Biochemist: Our target is an HPt domain-containing protein from Vibrio, possibly just one domain of it, and the binder is an 82-residue minibinder.

Target: MIDLTHFWNAADHDPVLAQQLAEMYIDTVQQTAAQVDDALNNDDRHMICELVHRLKGSTAILGFSQQQSTLDELYQYSKSATMIELTSMPHDIQTLLSPILDRLRREFTE

Starting binder: MTREELAKEVERKKNRHALQLFLILKDNPNLTNTEKMFIIVDNKDPLMELIKDMNDEEKIAKLEEIIAELEEEYAALEAAAQ

What surface does the binder cover?

Structural biologist: A mostly helical face. The binder's first helix lies over the target's D12, L17, Q20, L21 and M24. Its second runs from the target's M24, D27, T28 and Q31 across to R54, G57, S58 and I61. All the structures and binding outcomes here are computed, and none is measured.

Biochemist: The first mutant carries N15D in the binder's first helix and L47V in its second. How does it compare with the start?

Structural biologist: Predicted binding is greatly reduced. Neither original residue steadily touches the target, yet the mutant cannot be placed on it reliably. The contacts don't explain the loss.

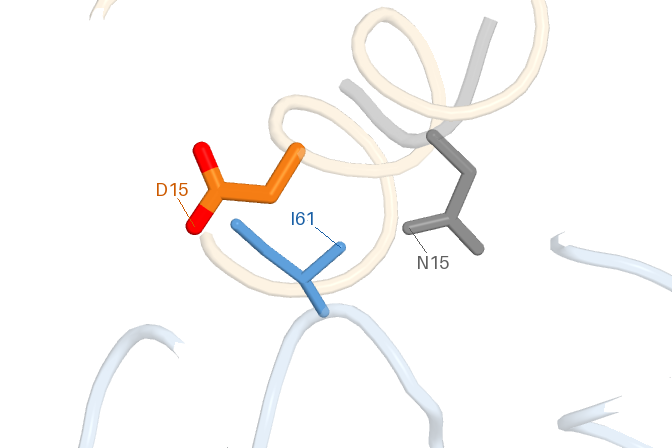
N15D near the target's I61, overlaid on the earlier design's pose, with the old side chain gray, the new one orange and target residues blue. Here and below, any dashes link polar atoms that lie close in one sampled model; only those that persist from model to model count as bonds in the text.

Biochemist: What about F38A and I40L, both in the second helix?

Structural biologist: They are strongly disfavored by the calculation, and the binder's position becomes uncertain. F38 rests against the target's T28 and R54, while I40 only grazes its M24 and I61. Trading the ring for a methyl group probably leaves a gap, though I40L may contribute.

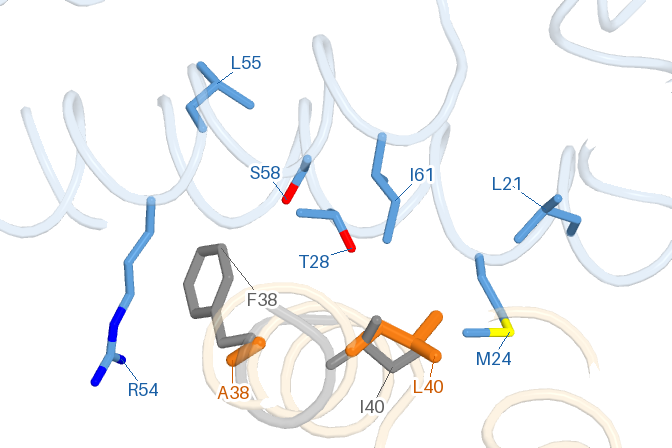
F38A and I40L among the target's M24, T28, R54 and I61.

Biochemist: And F38M, together with L19V in the first helix?

Structural biologist: That is predicted to be very damaging, again with no trustworthy arrangement. Valine may fall short of the target's D12, which L19 touches, and flexible methionine may be a poor substitute for a flat ring against the target's T28 and R54.

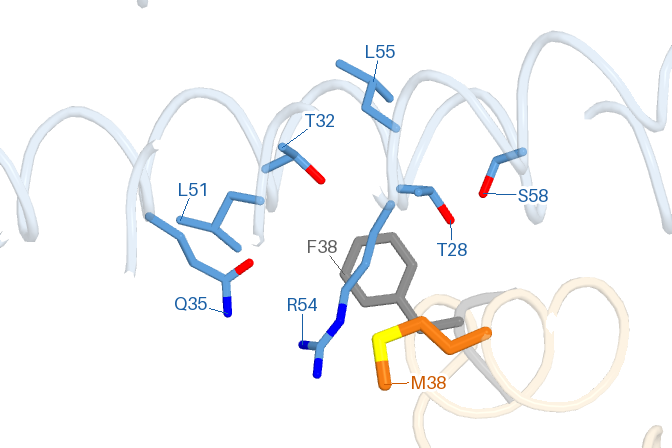
F38M with the target's T28, T32 and R54.

Biochemist: Suppose N15D is paired with H17F, also in the first helix.

Structural biologist: Predicted binding is greatly improved, making this the best design so far, and both mutations are carried forward. The binder's D15 now brushes the target's H6, while its position 17 still has no steady partner. Elsewhere, T34 gains a hydrogen bond to the target's Q31, and I40 settles against the target's I61. Phenylalanine might stabilize the binder's own fold, but neither mutation is tested alone.

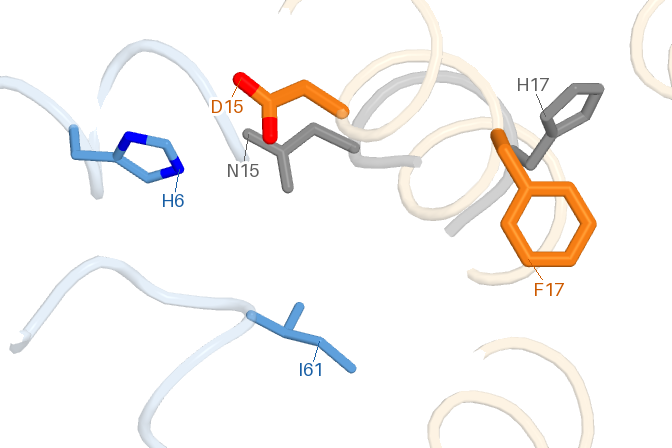
N15D and H17F with the target's H6 and I61.

Biochemist: Building on that, what do R16P and V41L do?

Structural biologist: They are expected to hurt badly, and no dependable complex emerges. R16 only skims the target's D12, but proline tends to disrupt a helix. V41 sits against the target's G57 and S58, where a longer leucine may not fit.

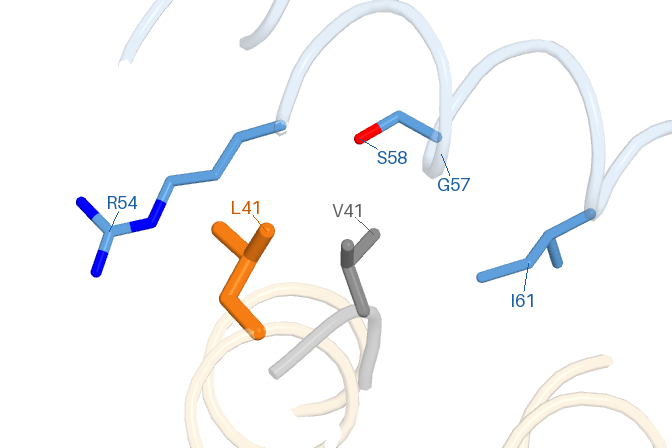
V41L overlaid on the earlier pose, beside the target's G57, S58 and I61.

Biochemist: How about D15T, with A76E in the third helix?

Structural biologist: Predicted binding is essentially unchanged, so neither is kept. Threonine exchanges a faint contact with the target's H6 for faint ones with its N9 and A10, suggesting that the charge is dispensable here. Position 76 has no steady contact either way.

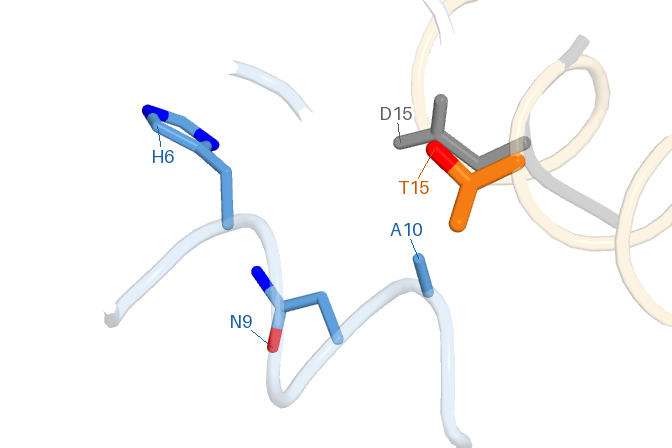
D15T near the target's H6, N9 and A10.

Biochemist: Next, two glutamates: L19E and T34E.

Structural biologist: The calculation heavily disfavors them and cannot place the binder with confidence. L19E would bring a negative charge up to the target's acidic D12. T34E replaces a compact residue that touches the target's T28 and hydrogen-bonds to its Q31. Either could be costly.

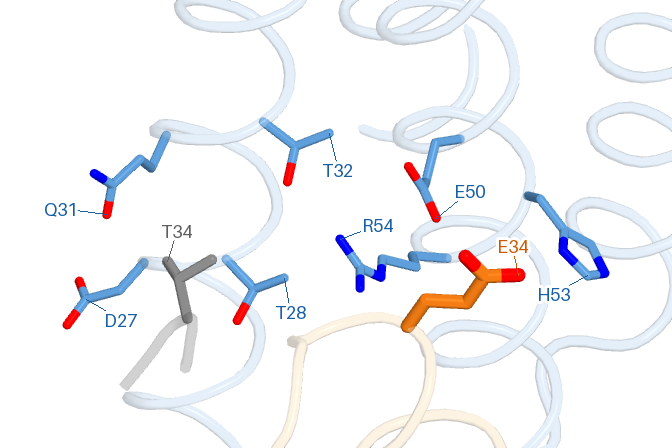
T34E overlaid on the earlier pose, near the target's D27, T28 and Q31.

Biochemist: What if two lysines change, with K26R in the first helix and K36E in the second?

Structural biologist: Predicted binding is sharply reduced, with no reliable placement. K26 lies against the target's L17 and K36 against its M24, presumably using their hydrocarbon stems. Arginine's broad tip or glutamate's shorter stem may suit those greasy partners less well.

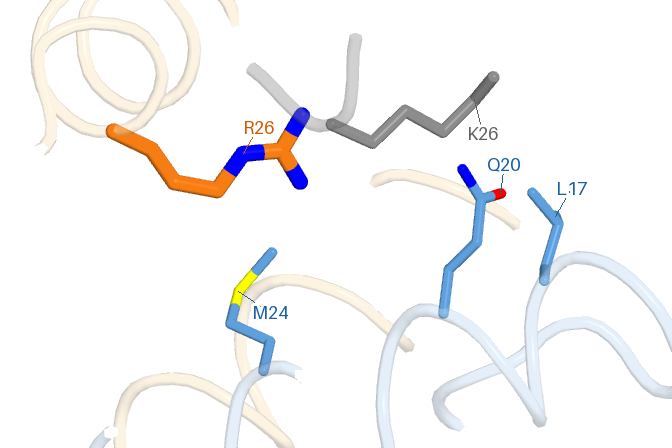
K26R overlaid on the earlier pose, with the target's L17, Q20 and M24.

Biochemist: And K26V with M37N?

Structural biologist: This mutant is predicted to be highly damaging, and its pose is unresolved. M37 lies at the center of the interface, among the target's M24, Y25, T28 and S58. Short, polar asparagine probably fills that space poorly, and valine may not reach the target's L17 as K26 does.

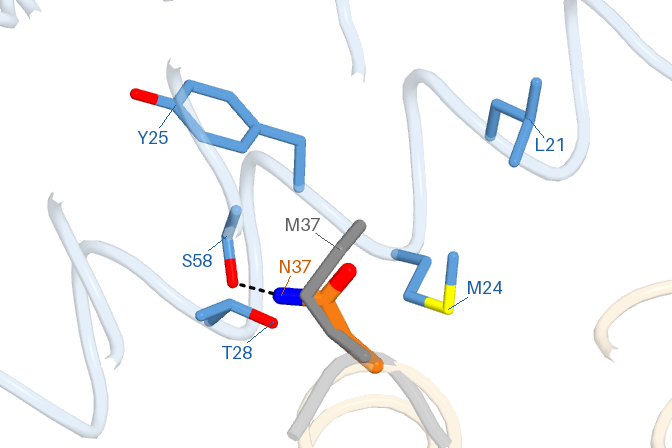
M37N among the target's M24, Y25, T28 and S58.

Biochemist: How does F22L, in the first helix, fare with T34N?

Structural biologist: The pair is expected to hurt considerably. F22 spreads across the target's L17, Q20, L21 and M24, whereas leucine retains just L17. Asparagine loses the hydrogen bond to the target's Q31 and only grazes its T28. Both helices seem to lose grip.

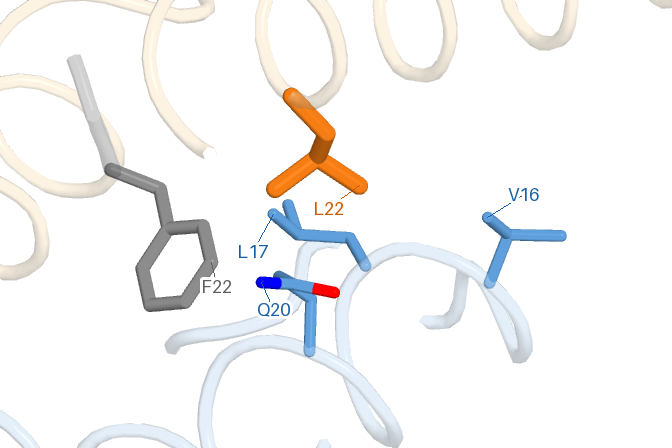
F22L with the target's V16, L17 and Q20, the old binder overlaid on the new pose.

Biochemist: What happens with L19V and K26Q?

Structural biologist: Predicted binding is much reduced. Valine still meets the target's D12, but glutamine leaves the target's L17 and merely brushes Q20. The binder's T34 also loses its hydrogen bond. There are gains, an R16 salt bridge to the target's D12 and a V41 contact with its I61, but apparently too little to compensate.

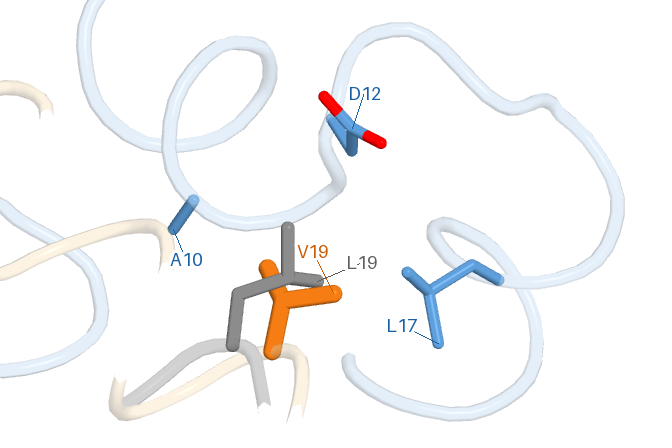
L19V beside the target's A10, D12 and L17.

Biochemist: Now L31I, in a binder loop, together with A76E.

Structural biologist: These are predicted to be tolerated, with no real gain, so they are not carried forward. Neither position steadily touches the target before or after, which fits the neutral outcome.

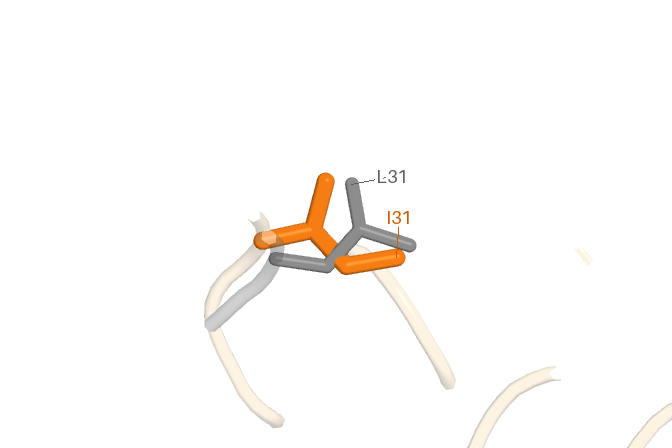
L31I, with no target residue close enough to be drawn.

Biochemist: What about L23Y in the first helix and D42L in the second?

Structural biologist: They are strongly disfavored by the calculation, which finds no convincing complex. Leucine cannot form the salt bridge that D42 makes with the target's R54. Tyrosine may also be too bulky where L23 meets the target's L17.

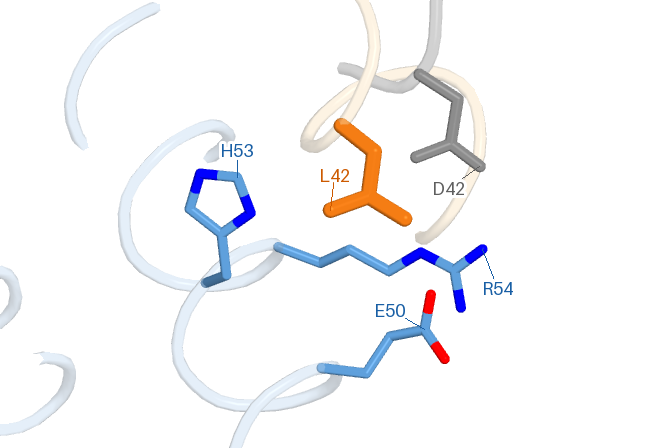
D42L overlaid on the earlier pose, near the target's E50, H53 and R54.

Biochemist: Suppose one ring is removed and another added, with F22M and V41F.

Structural biologist: That is predicted to be very damaging. Methionine keeps the target's L17, L21 and M24 but gives up Q20. The new F41 reaches the target's H53, R54 and I61 and keeps G57, but loses S58, and the binder's I40 comes off I61. The ring may be propping the helices apart, so a wider reach need not mean a better fit.

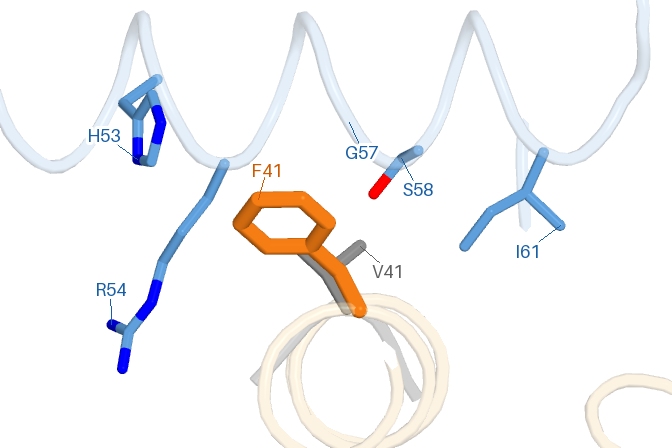
V41F among the target's H53, R54, G57, S58 and I61.

Biochemist: And D15S with M37E?

Structural biologist: Predicted binding is greatly reduced. Serine has no steady contact. Glutamate stays against the target's M24 and T28 and hydrogen-bonds to S58, but loses Y25, and partly burying a charge is probably expensive. The binder's K26, K36 and I40 lose their contacts, although R16 gains a salt bridge to the target's D12 and L19 reaches its L17.

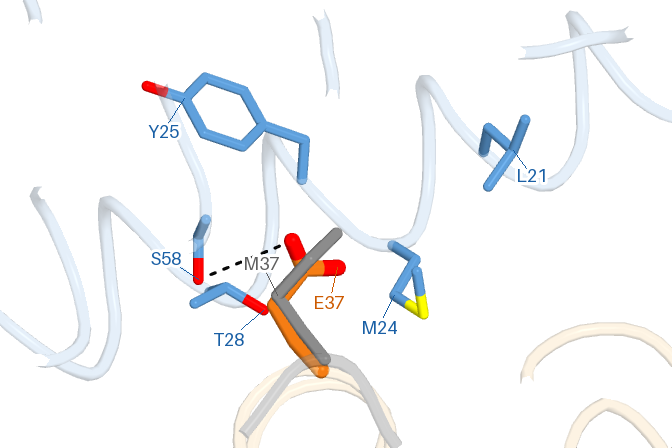
M37E among the target's M24, Y25, T28 and S58.

Biochemist: What if L23Y comes with D42S?

Structural biologist: That is expected to hurt a great deal. Tyrosine doesn't keep the contact with the target's L17, and serine loses the salt bridge to its R54. The binder shifts, breaking T34's hydrogen bond and taking I40 and K44 off the target's I61. Both mutants that lack D42 also carry L23Y, so the causes can't be separated.

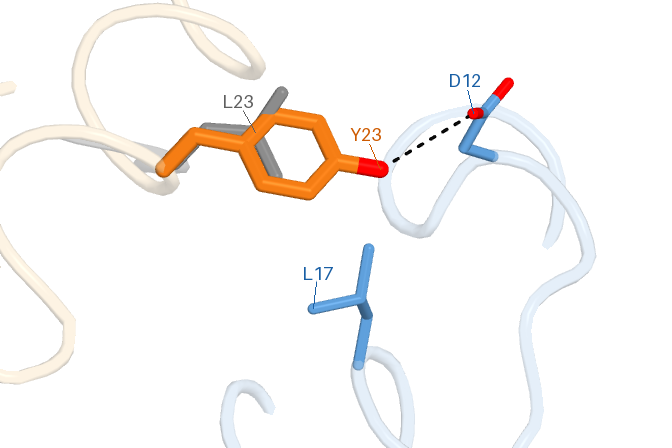
L23Y with the target's D12 and L17.

Biochemist: How about K26Q with V41A?

Structural biologist: The calculation disfavors them by a wide margin. Glutamine again gives up the target's L17 for a light touch on Q20, while alanine keeps the target's G57 but not S58. The binder's L19 picks up L17, but its K44 leaves the target's I61. Alanine may be too small here, just as leucine and phenylalanine may be too large.

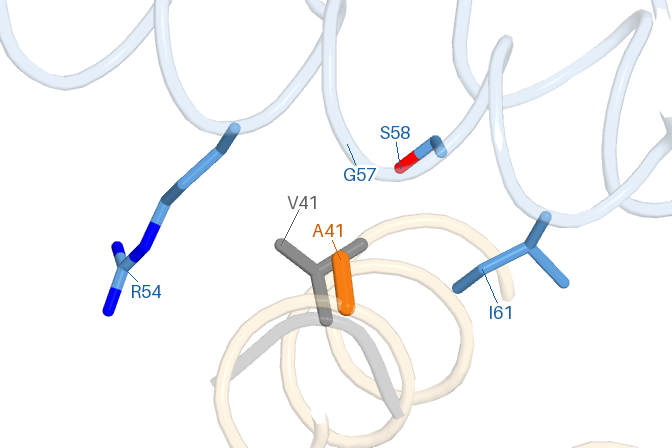
V41A facing the target's G57, S58 and I61.

Biochemist: What do K44Y and L47V do, both in the second helix?

Structural biologist: They are predicted to be advantageous, and both are kept in the new best design so far. Tyrosine lies against the target's I61 as lysine did, perhaps offering that hydrophobic residue a broader surface. Position 47 still has no steady contact. The binder's D15 now nestles against the target's N9 and hydrogen-bonds to it, and R16 forms a salt bridge with the target's D12, although T34's hydrogen bond and I40's contact with I61 are lost. This design contains both N15D and L47V, the first mutant's pair, so their effect seems to depend on the surrounding sequence.

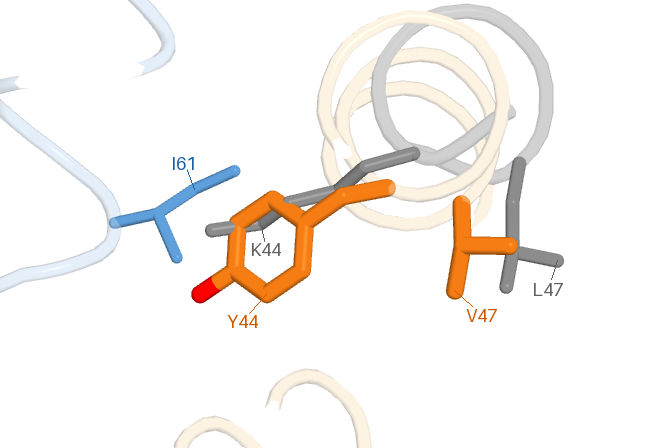
K44Y and L47V with the target's I61.

Biochemist: From there, what about K26H and K36N?

Structural biologist: Predicted binding is reduced, so neither is kept. Histidine touches the target's M24 in place of L17, and the shorter asparagine only skims M24. The binder's A18 gains a contact with the target's I61 as V41 loses one. The long lysine stems again seem the better match.

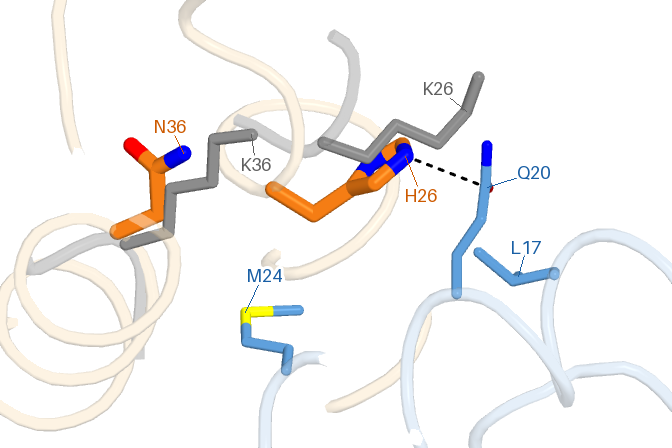
K26H and K36N with the target's L17, Q20 and M24.

Biochemist: Which design is best overall?

Structural biologist: The one carrying N15D, H17F, K44Y and L47V. Its predicted binding is greatly improved over the start, and its interface is modelled with confidence.

Final binder: MTREELAKEVERKKDRFALQLFLILKDNPNLTNTEKMFIIVDNYDPVMELIKDMNDEEKIAKLEEIIAELEEEYAALEAAAQ

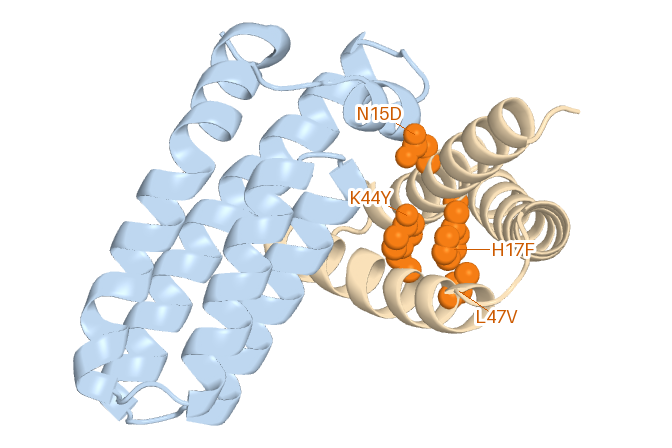
The whole final complex, with the target pale blue, the binder pale orange and the side chains that differ from the start as orange spheres.

Biochemist: So what does this target want from a binder?

Structural biologist: Because the mutations come in pairs, each preference is an inference. The predictions favor a hydrophobic center: an aromatic F22 over the target's L17, L21 and M24, a long, nonpolar M37 between its M24, T28 and S58, and an aromatic F38 against its T28, T32 and R54. They favor a valine-sized residue at binder position 41, facing the target's G57, S58 and I61, with Y44 also covering I61. Leucines at binder positions 19 and 23 and lysine stems at 26 and 36 complete the packing, along with a compact T34.

Around the rim, the favored design pairs the binder's D42 with the target's R54 and its R16 with the target's D12. Its N33 hydrogen-bonds to the target's D27, and its D15 to the target's H6 and N9, though position 15 also tolerates threonine in an earlier design. The predictions argue against polar or charged residues at binder position 37, losing either central ring, resizing position 41, placing an acid beside the target's D12, or putting proline in the first helix.